The target is a HIT family protein from Ligilactobacillus acidipiscis.

Target sequence: MCLFCQIIAHQIPSYKIWEGETTLIILDNAQDMNYHMLIMPKKHVTNIMACDQETLSHLIKVIQMISNHCIDHGFTGVNILNANGKAAGQLIQHLHFHLLARKNGWY

Starting nanobody, numbered sequentially along the chain: QVQLVESGGGLVQAEGSLRLSCLVSGDISSNDSMGWYRQAPGKQREFVARIIGLFFKDYADSVRGRFTISKDNSKKTLYLQMGSLQPEDTAVYYCRLGLVPSYWGQGTQVTVSS

Every structure and binding outcome here was predicted by computation, and none was measured.

## Trial 1: Ser30 and Phe56

The first swaps were Ser30→Asn in CDR1 and Phe56→Arg in CDR2. Ser30 only grazed the target, while Phe56 lay against target Asn79, Leu81 and Leu100. After these swaps, the binder was predicted to bind far more loosely, and the starting design remained the template. No reliable structure of the complex emerged. Arginine probably made a poor substitute for a ring resting on leucines.

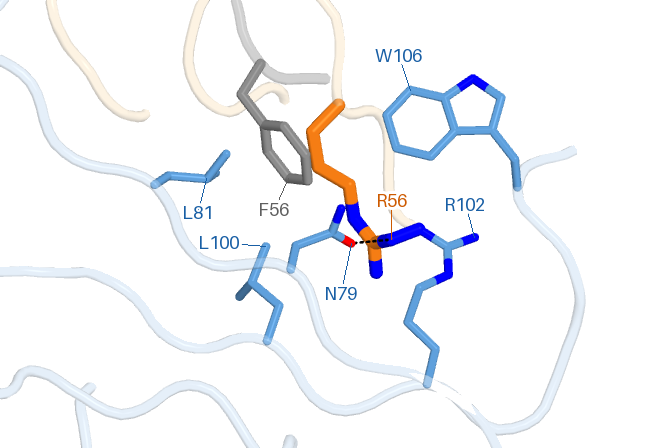
Phe56→Arg near target Asn79, Leu81 and Leu100, with the old side chain gray, the new one orange and target residues blue. These views use one predicted model apiece and draw its polar contacts as dashes; the text goes by what most predictions agree on, which may be fewer bonds.

## Trial 2: Ile52 and Asp58

Ile52→Leu and Asp58→Glu both altered CDR2. Ile52 sat against the target's strand residues His36, Leu81, His98 and Leu100, and Asp58 formed a salt bridge with target Arg102. The variant was expected to be much less able to bind and was dropped. It could not be placed with confidence. Since both swaps preserved chemical character, side-chain shape or length may have mattered.

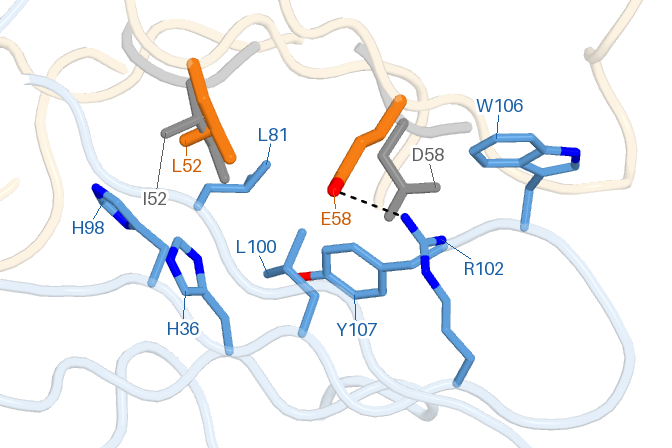
Ile52→Leu and Asp58→Glu with target His36, Leu81, His98, Leu100 and Arg102.

## Trial 3: Asp32 and Arg50

This trial combined Asp32→Thr in CDR1 with Arg50→Ser in CDR2. The binder's Asp32 touched target Leu91 and hydrogen-bonded to His98, while Arg50 paired with the target's own Asp32 and hydrogen-bonded to His36. For these swaps, predicted binding was far lower, and the template stood. The binding mode was unresolved, but small neutral side chains plausibly could not maintain those polar links.

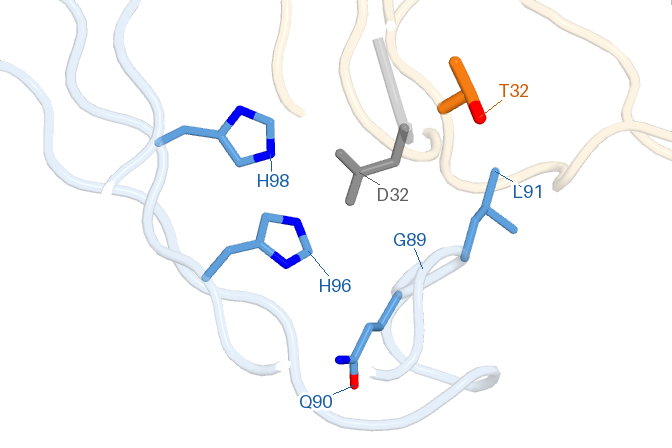
Asp32→Thr, laid onto the earlier design's pose, near target Leu91, His96 and His98.

## Trial 4: Arg50 and Ile52

Arg50→Tyr and Ile52→Val changed the salt-bridge partner of target Asp32 and the side chain lying on target Leu81 and Leu100. The pair was predicted to hurt binding severely and was discarded. No dependable complex was obtained. Tyrosine lacks the positive charge and valine is a carbon shorter than isoleucine, so either could have contributed.

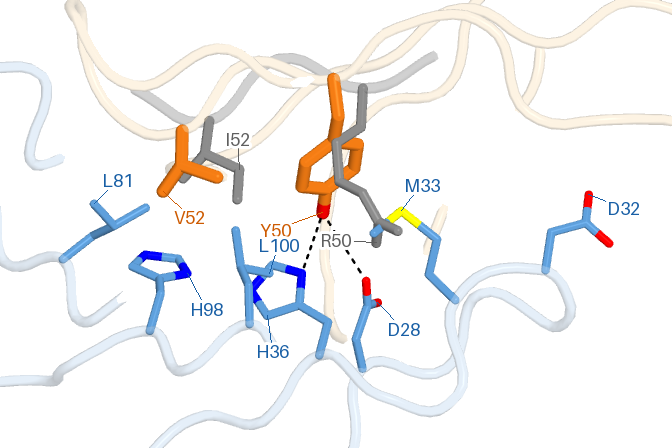
Arg50→Tyr and Ile52→Val with target Asp32, His36, Leu81 and Leu100.

## Trial 5: Ser33 and Phe56

Ser33→Met replaced a CDR1 residue that brushed target His36, and Phe56→Tyr added a hydroxyl to the ring on target Asn79, Leu81 and Leu100. After these swaps, the binder was expected to bind more loosely, so neither was kept. Met33 still only brushed His36. Tyr56 retained the ring's packing, touched target Trp106, and hydrogen-bonded to Asn79 and Trp106. These added contacts did not explain the decline.

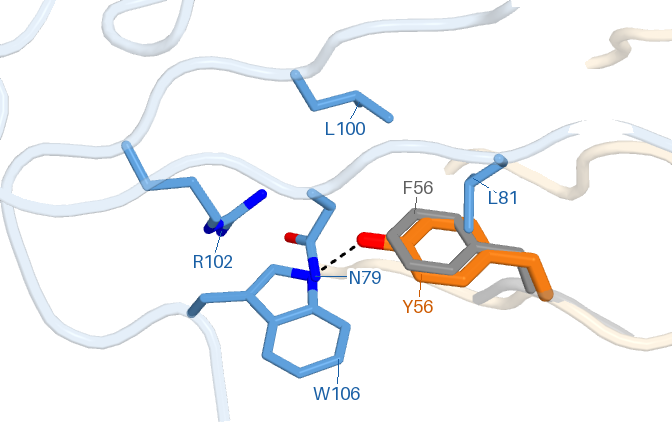
Phe56→Tyr among target Asn79, Leu81, Leu100 and Trp106.

## Trial 6: Asp58 and Leu99

Asp58→Tyr was paired with Leu99→His in CDR3. Asp58 bridged to target Arg102, and Leu99 rested on target Asp28, His36 and Leu38. The variant was predicted to be far less able to bind, leaving the template unchanged. Its position on the target was uncertain. Losing the salt bridge, or bringing a polar ring up to Leu38, could have been responsible.

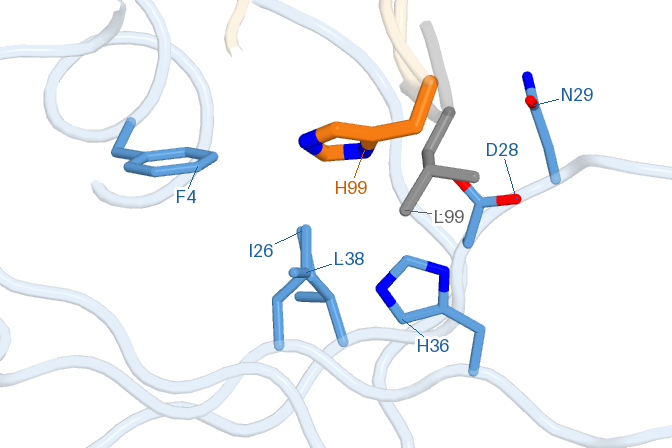
Leu99→His near target Asp28, His36 and Leu38.

## Trial 7: Asn31 and Leu99

Asn31→Phe changed a CDR1 residue touching target Ile92, and Leu99→Lys put a charge where leucine met target Asp28, His36 and Leu38. For this pair, computed binding was much lower, and the variant was set aside. No trustworthy pose was found. Although target Asp28 offered an opposite charge, the site may have needed leucine's nonpolar bulk more.

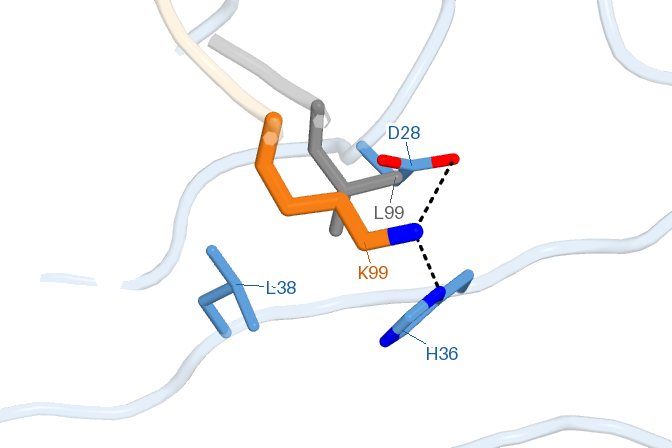
Leu99→Lys beside target Asp28, His36 and Leu38.

## Trial 8: Asp32 and Pro101

Asp32→Glu lengthened the binder's acid at target Leu91 and His98, while Pro101→Ile replaced a CDR3 residue touching target Leu3. Together they were predicted to help binding, and the variant became the template.

Glu32 kept the hydrogen bond to target His98 and added bonds to His96 and the Leu91 backbone, while packing against Gly89, Leu91 and His98. Ile101 touched target Ile12 as well as Leu3. Elsewhere, the binder's framework Tyr37 gained a hydrogen bond to target Asp32, and Leu99 lost contact with target Asp28 and His36. Both the acid's longer reach and the wider nonpolar contact may have helped.

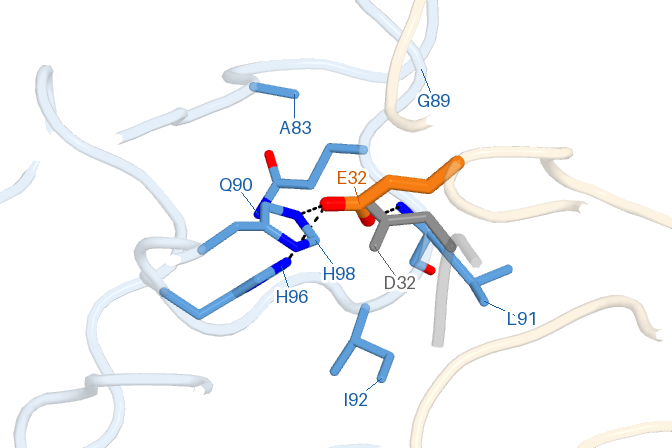
Asp32→Glu with target Gly89, Leu91, His96 and His98.

## Trial 9: Ser30 and Asn31

Ser30→Asn and Asn31→Tyr altered neighbors in CDR1. In the new template, Ser30 hydrogen-bonded to the backbone of target Gly89 and touched Leu91, while Asn31 had no stable contact. After these swaps, the binder was predicted to bind tighter, and both were carried forward.

Each new residue only skimmed target Leu91. The binder's Glu32, however, left target His98, gaining contact with Gln90 and a hydrogen bond to the Ile92 backbone. The benefit may therefore have been indirect, through a resettling of CDR1. Asn30 was evidently tolerable here, which pointed to Phe56→Arg as the likelier problem in trial 1.

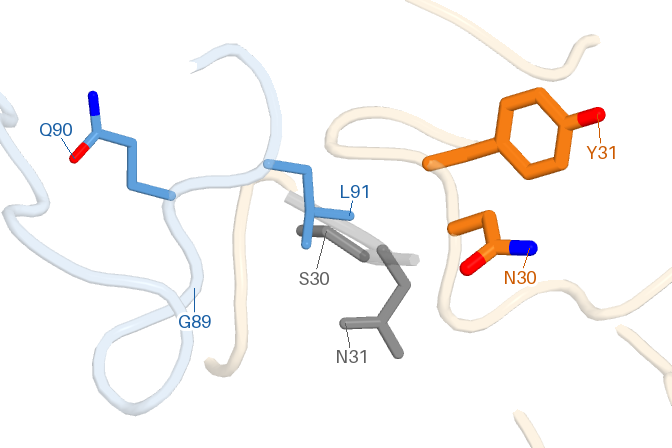
Ser30→Asn and Asn31→Tyr beside target Gly89, Gln90 and Leu91.

## Trial 10: Ile52 and Arg96

Ile52→Asp placed an acid against target His36, Leu81, His98 and Leu100. Arg96→Lys changed the CDR3 residue that formed a salt bridge with target Asp28 and touched Asn29. The variant was expected to be much less able to bind and was not retained. The prediction gave no convincing complex. Burying a carboxylate against leucines was probably costly, though lysine's shorter reach could also have mattered.

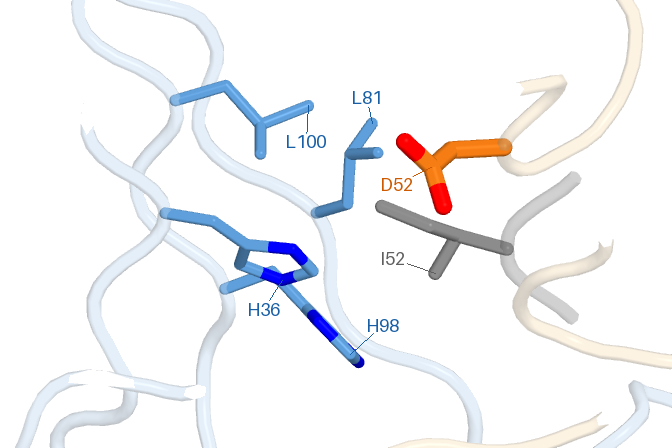
Ile52→Asp facing target His36, Leu81, His98 and Leu100.

## Trial 11: Ile52 and Leu99

Ile52→Met came with Leu99→Arg. Ile52 occupied its usual patch on the target's strands, and Leu99 now lay against target Ile92 and His98. For these swaps, expected binding was far lower, and the template stayed. The variant had no well-defined pose. As with histidine and lysine, a polar residue at position 99 may have been unsuitable, but methionine could have shared the blame.

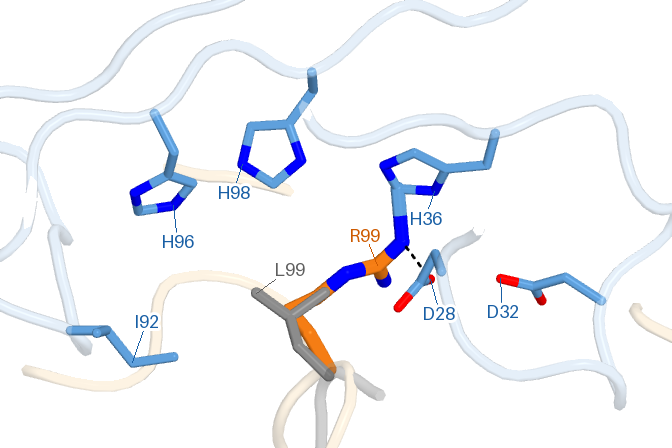
Leu99→Arg near target Asp28, Ile92 and His98.

## Trial 12: Ile52 and Ile101

Ile52→Met was next combined with Ile101→Phe. The first isoleucine touched target His36, Leu81, His98 and Leu100, and the second touched target Ile12. This pair was predicted to hurt binding greatly and was dropped.

Met52 kept the same partners, and Phe101 reached target Leu3, Ile7 and Ile12. Among other shifts, the binder lost the hydrogen bonds from Glu32 to the target's Ile92 backbone and from Tyr37 to target Asp32. The new side chains may have nudged the binder out of its best fit.

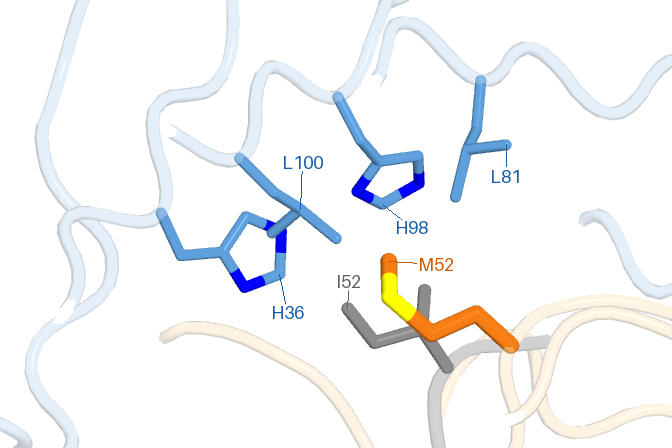
Ile52→Met against target His36, Leu81, His98 and Leu100.

## Trial 13: Ile52 and Asp58

Ile52→Leu rebranched the side chain on target Leu81 and Leu100, and Asp58→Asn neutralized the partner of target Arg102. After these swaps, the binder was predicted to bind far more loosely, so the template was unchanged. Leu52 retained isoleucine's contacts, but Asn58 only touched target Leu100, and binder Ile101 lost target Ile12. The missing salt bridge was a plausible cause, although leucine had also been present in trial 2 and could not be cleared.

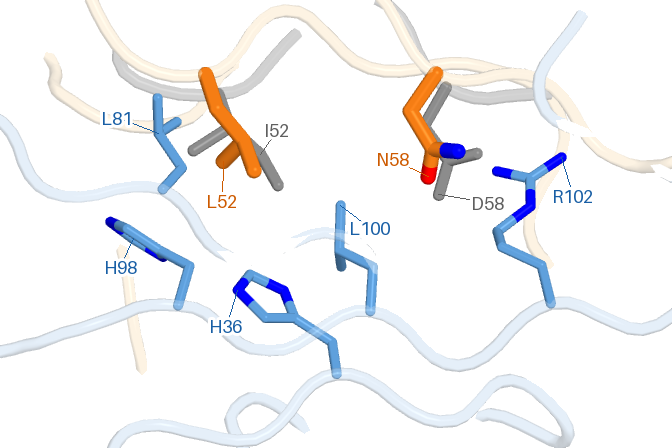
Ile52→Leu and Asp58→Asn with target Leu81, Leu100 and Arg102.

## Trial 14: Asn30 and Val100

Asn30→Leu changed a residue at the fringe of target Leu91. Val100→Phe enlarged a CDR3 residue whose backbone hydrogen-bonded to target Asp28. The variant was expected to be far less able to bind and was discarded.

Leu30 remained peripheral. Phe100 kept the backbone bond and spread over target Leu3, Ile7, Ser14, Ile26, Asp28 and Asn29, while binder Tyr37 lost its hydrogen bond to target Asp32. The ring may have crowded this region, but the contacts gave no clear explanation for so large a decline.

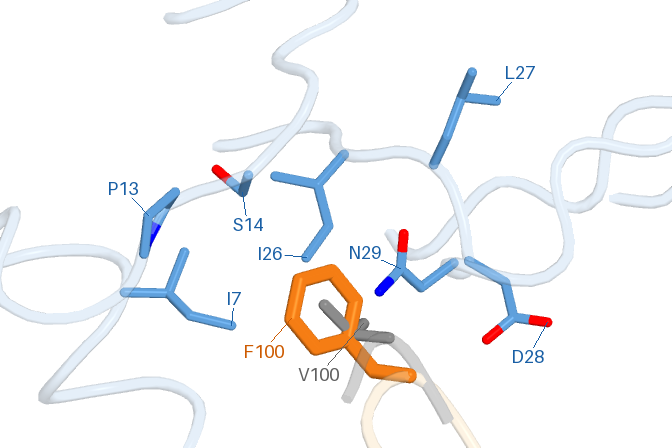
Val100→Phe among target Ile7, Ser14, Ile26, Asp28 and Asn29.

## Trial 15: Gly53 and Leu54

Gly53→Asn and Leu54→Gly moved a side chain one position along CDR2. Gly53 had scarcely met target Gly89, whereas Leu54 lay against target Ala88 and Gly89. For this pair, predicted binding was higher, and the variant became the template.

Asn53 packed against target Ala83 and Gly89 and hydrogen-bonded to the Gly89 backbone. Gly54 made no lasting contact. The new bond probably outweighed the lost packing, and glycine may have given the loop freedom to position the asparagine.

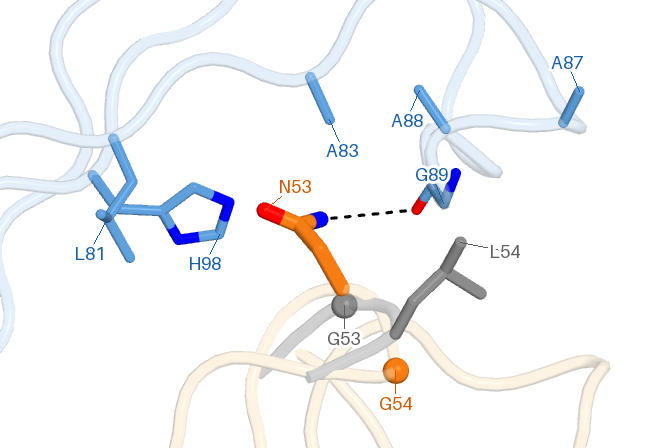
Gly53→Asn and Leu54→Gly near target Ala83, Ala88 and Gly89.

## Trial 16: Arg50 and Tyr59

Arg50→Tyr was joined by Tyr59→Phe in CDR2. Arg50 bridged to target Asp32 and touched His36, while Tyr59 grazed target Arg102. The swaps were predicted to hurt binding and were not kept. Tyr50 only brushed target Asn34, His36 and Leu100, and Phe59 had no steady partner. Binder Tyr37 also lost its hydrogen bond to target Asp32, so depriving that acid of both polar partners was the likely cost.

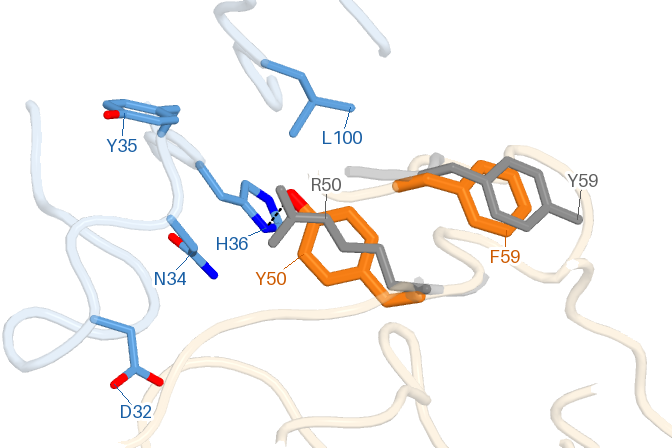
Arg50→Tyr and Tyr59→Phe with target Asp32, Asn34, His36 and Leu100.

## Trial 17: Phe56 and Val100

Phe56→Leu replaced the ring on target Asn79, Leu81 and Leu100, and Val100→His changed the residue whose backbone bonded to target Asp28. After these swaps, the binder was expected to bind much more loosely, and the template stood.

Leu56 touched only target Leu81. His100 kept the backbone bond, added another to the backbone of target Pro13, and contacted Leu3, Ile7, Ser14 and Asn29. Reduced packing at position 56 probably mattered, and a ring at position 100 may again have been too bulky.

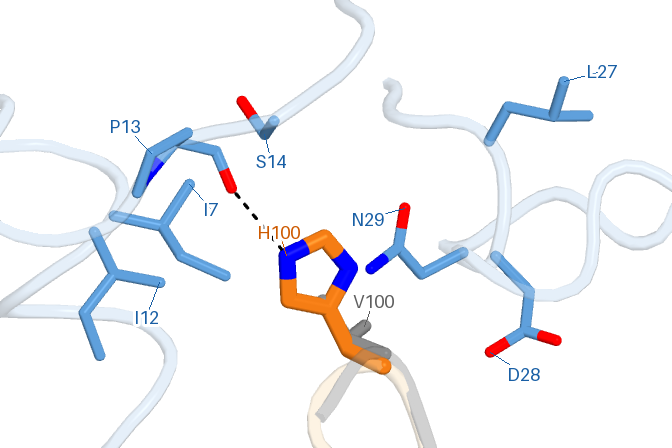
Val100→His near target Ile7, Pro13, Ser14, Asp28 and Asn29.

## The resulting design

The best design came from trial 15 and carried Ser30→Asn, Asn31→Tyr, Asp32→Glu, Gly53→Asn, Leu54→Gly and Pro101→Ile. It was predicted to bind far better than the starting nanobody, with a confidently modelled interface.

Final sequence: QVQLVESGGGLVQAEGSLRLSCLVSGDISNYESMGWYRQAPGKQREFVARIINGFFKDYADSVRGRFTISKDNSKKTLYLQMGSLQPEDTAVYYCRLGLVISYWGQGTQVTVSS

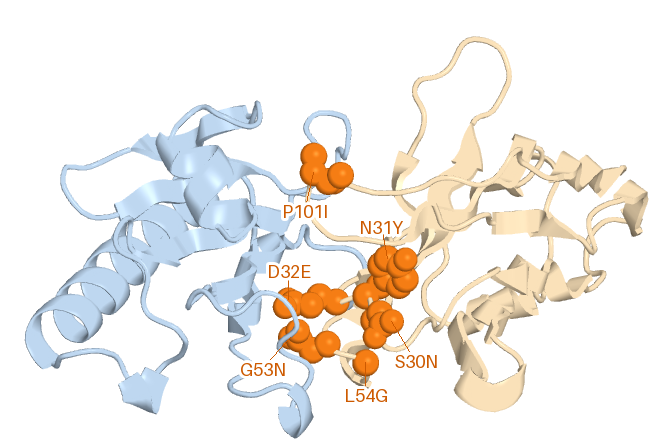
The whole final complex, with the target pale blue, the binder pale orange and side chains that differ from the start as orange spheres.

Because the swaps came in pairs, preferences at single positions remained inferences. The predictions favored a nonpolar core, with binder Ile52 and Phe56 on the target's strands at Leu81 and Leu100, and binder Leu99 against target Leu38, Ile92 and His98. Around it they favored complementary charges: binder Arg50, supported by Tyr37, at target Asp32, binder Asp58 at target Arg102, and binder Arg96 at target Asp28.

The target's loop from Gly89 to Ile92 offered backbone hydrogen bonds, which suited glutamate at binder position 32 and asparagine at 53, followed by glycine. Asn30 and Tyr31 were favored beside that loop despite little direct contact. In CDR3, the predictions preferred a compact valine at position 100 and isoleucine at 101, against target Ile12.

They argued against replacing binder Ile52 or Phe56 even with close relatives, putting polar or charged side chains at position 99, disturbing the salt bridges, or adding rings at 100 and 101. Extra contacts alone did not improve predicted binding, and the favored designs added hydrogen bonds to the target's loop while leaving the core residues and charge pairs in place.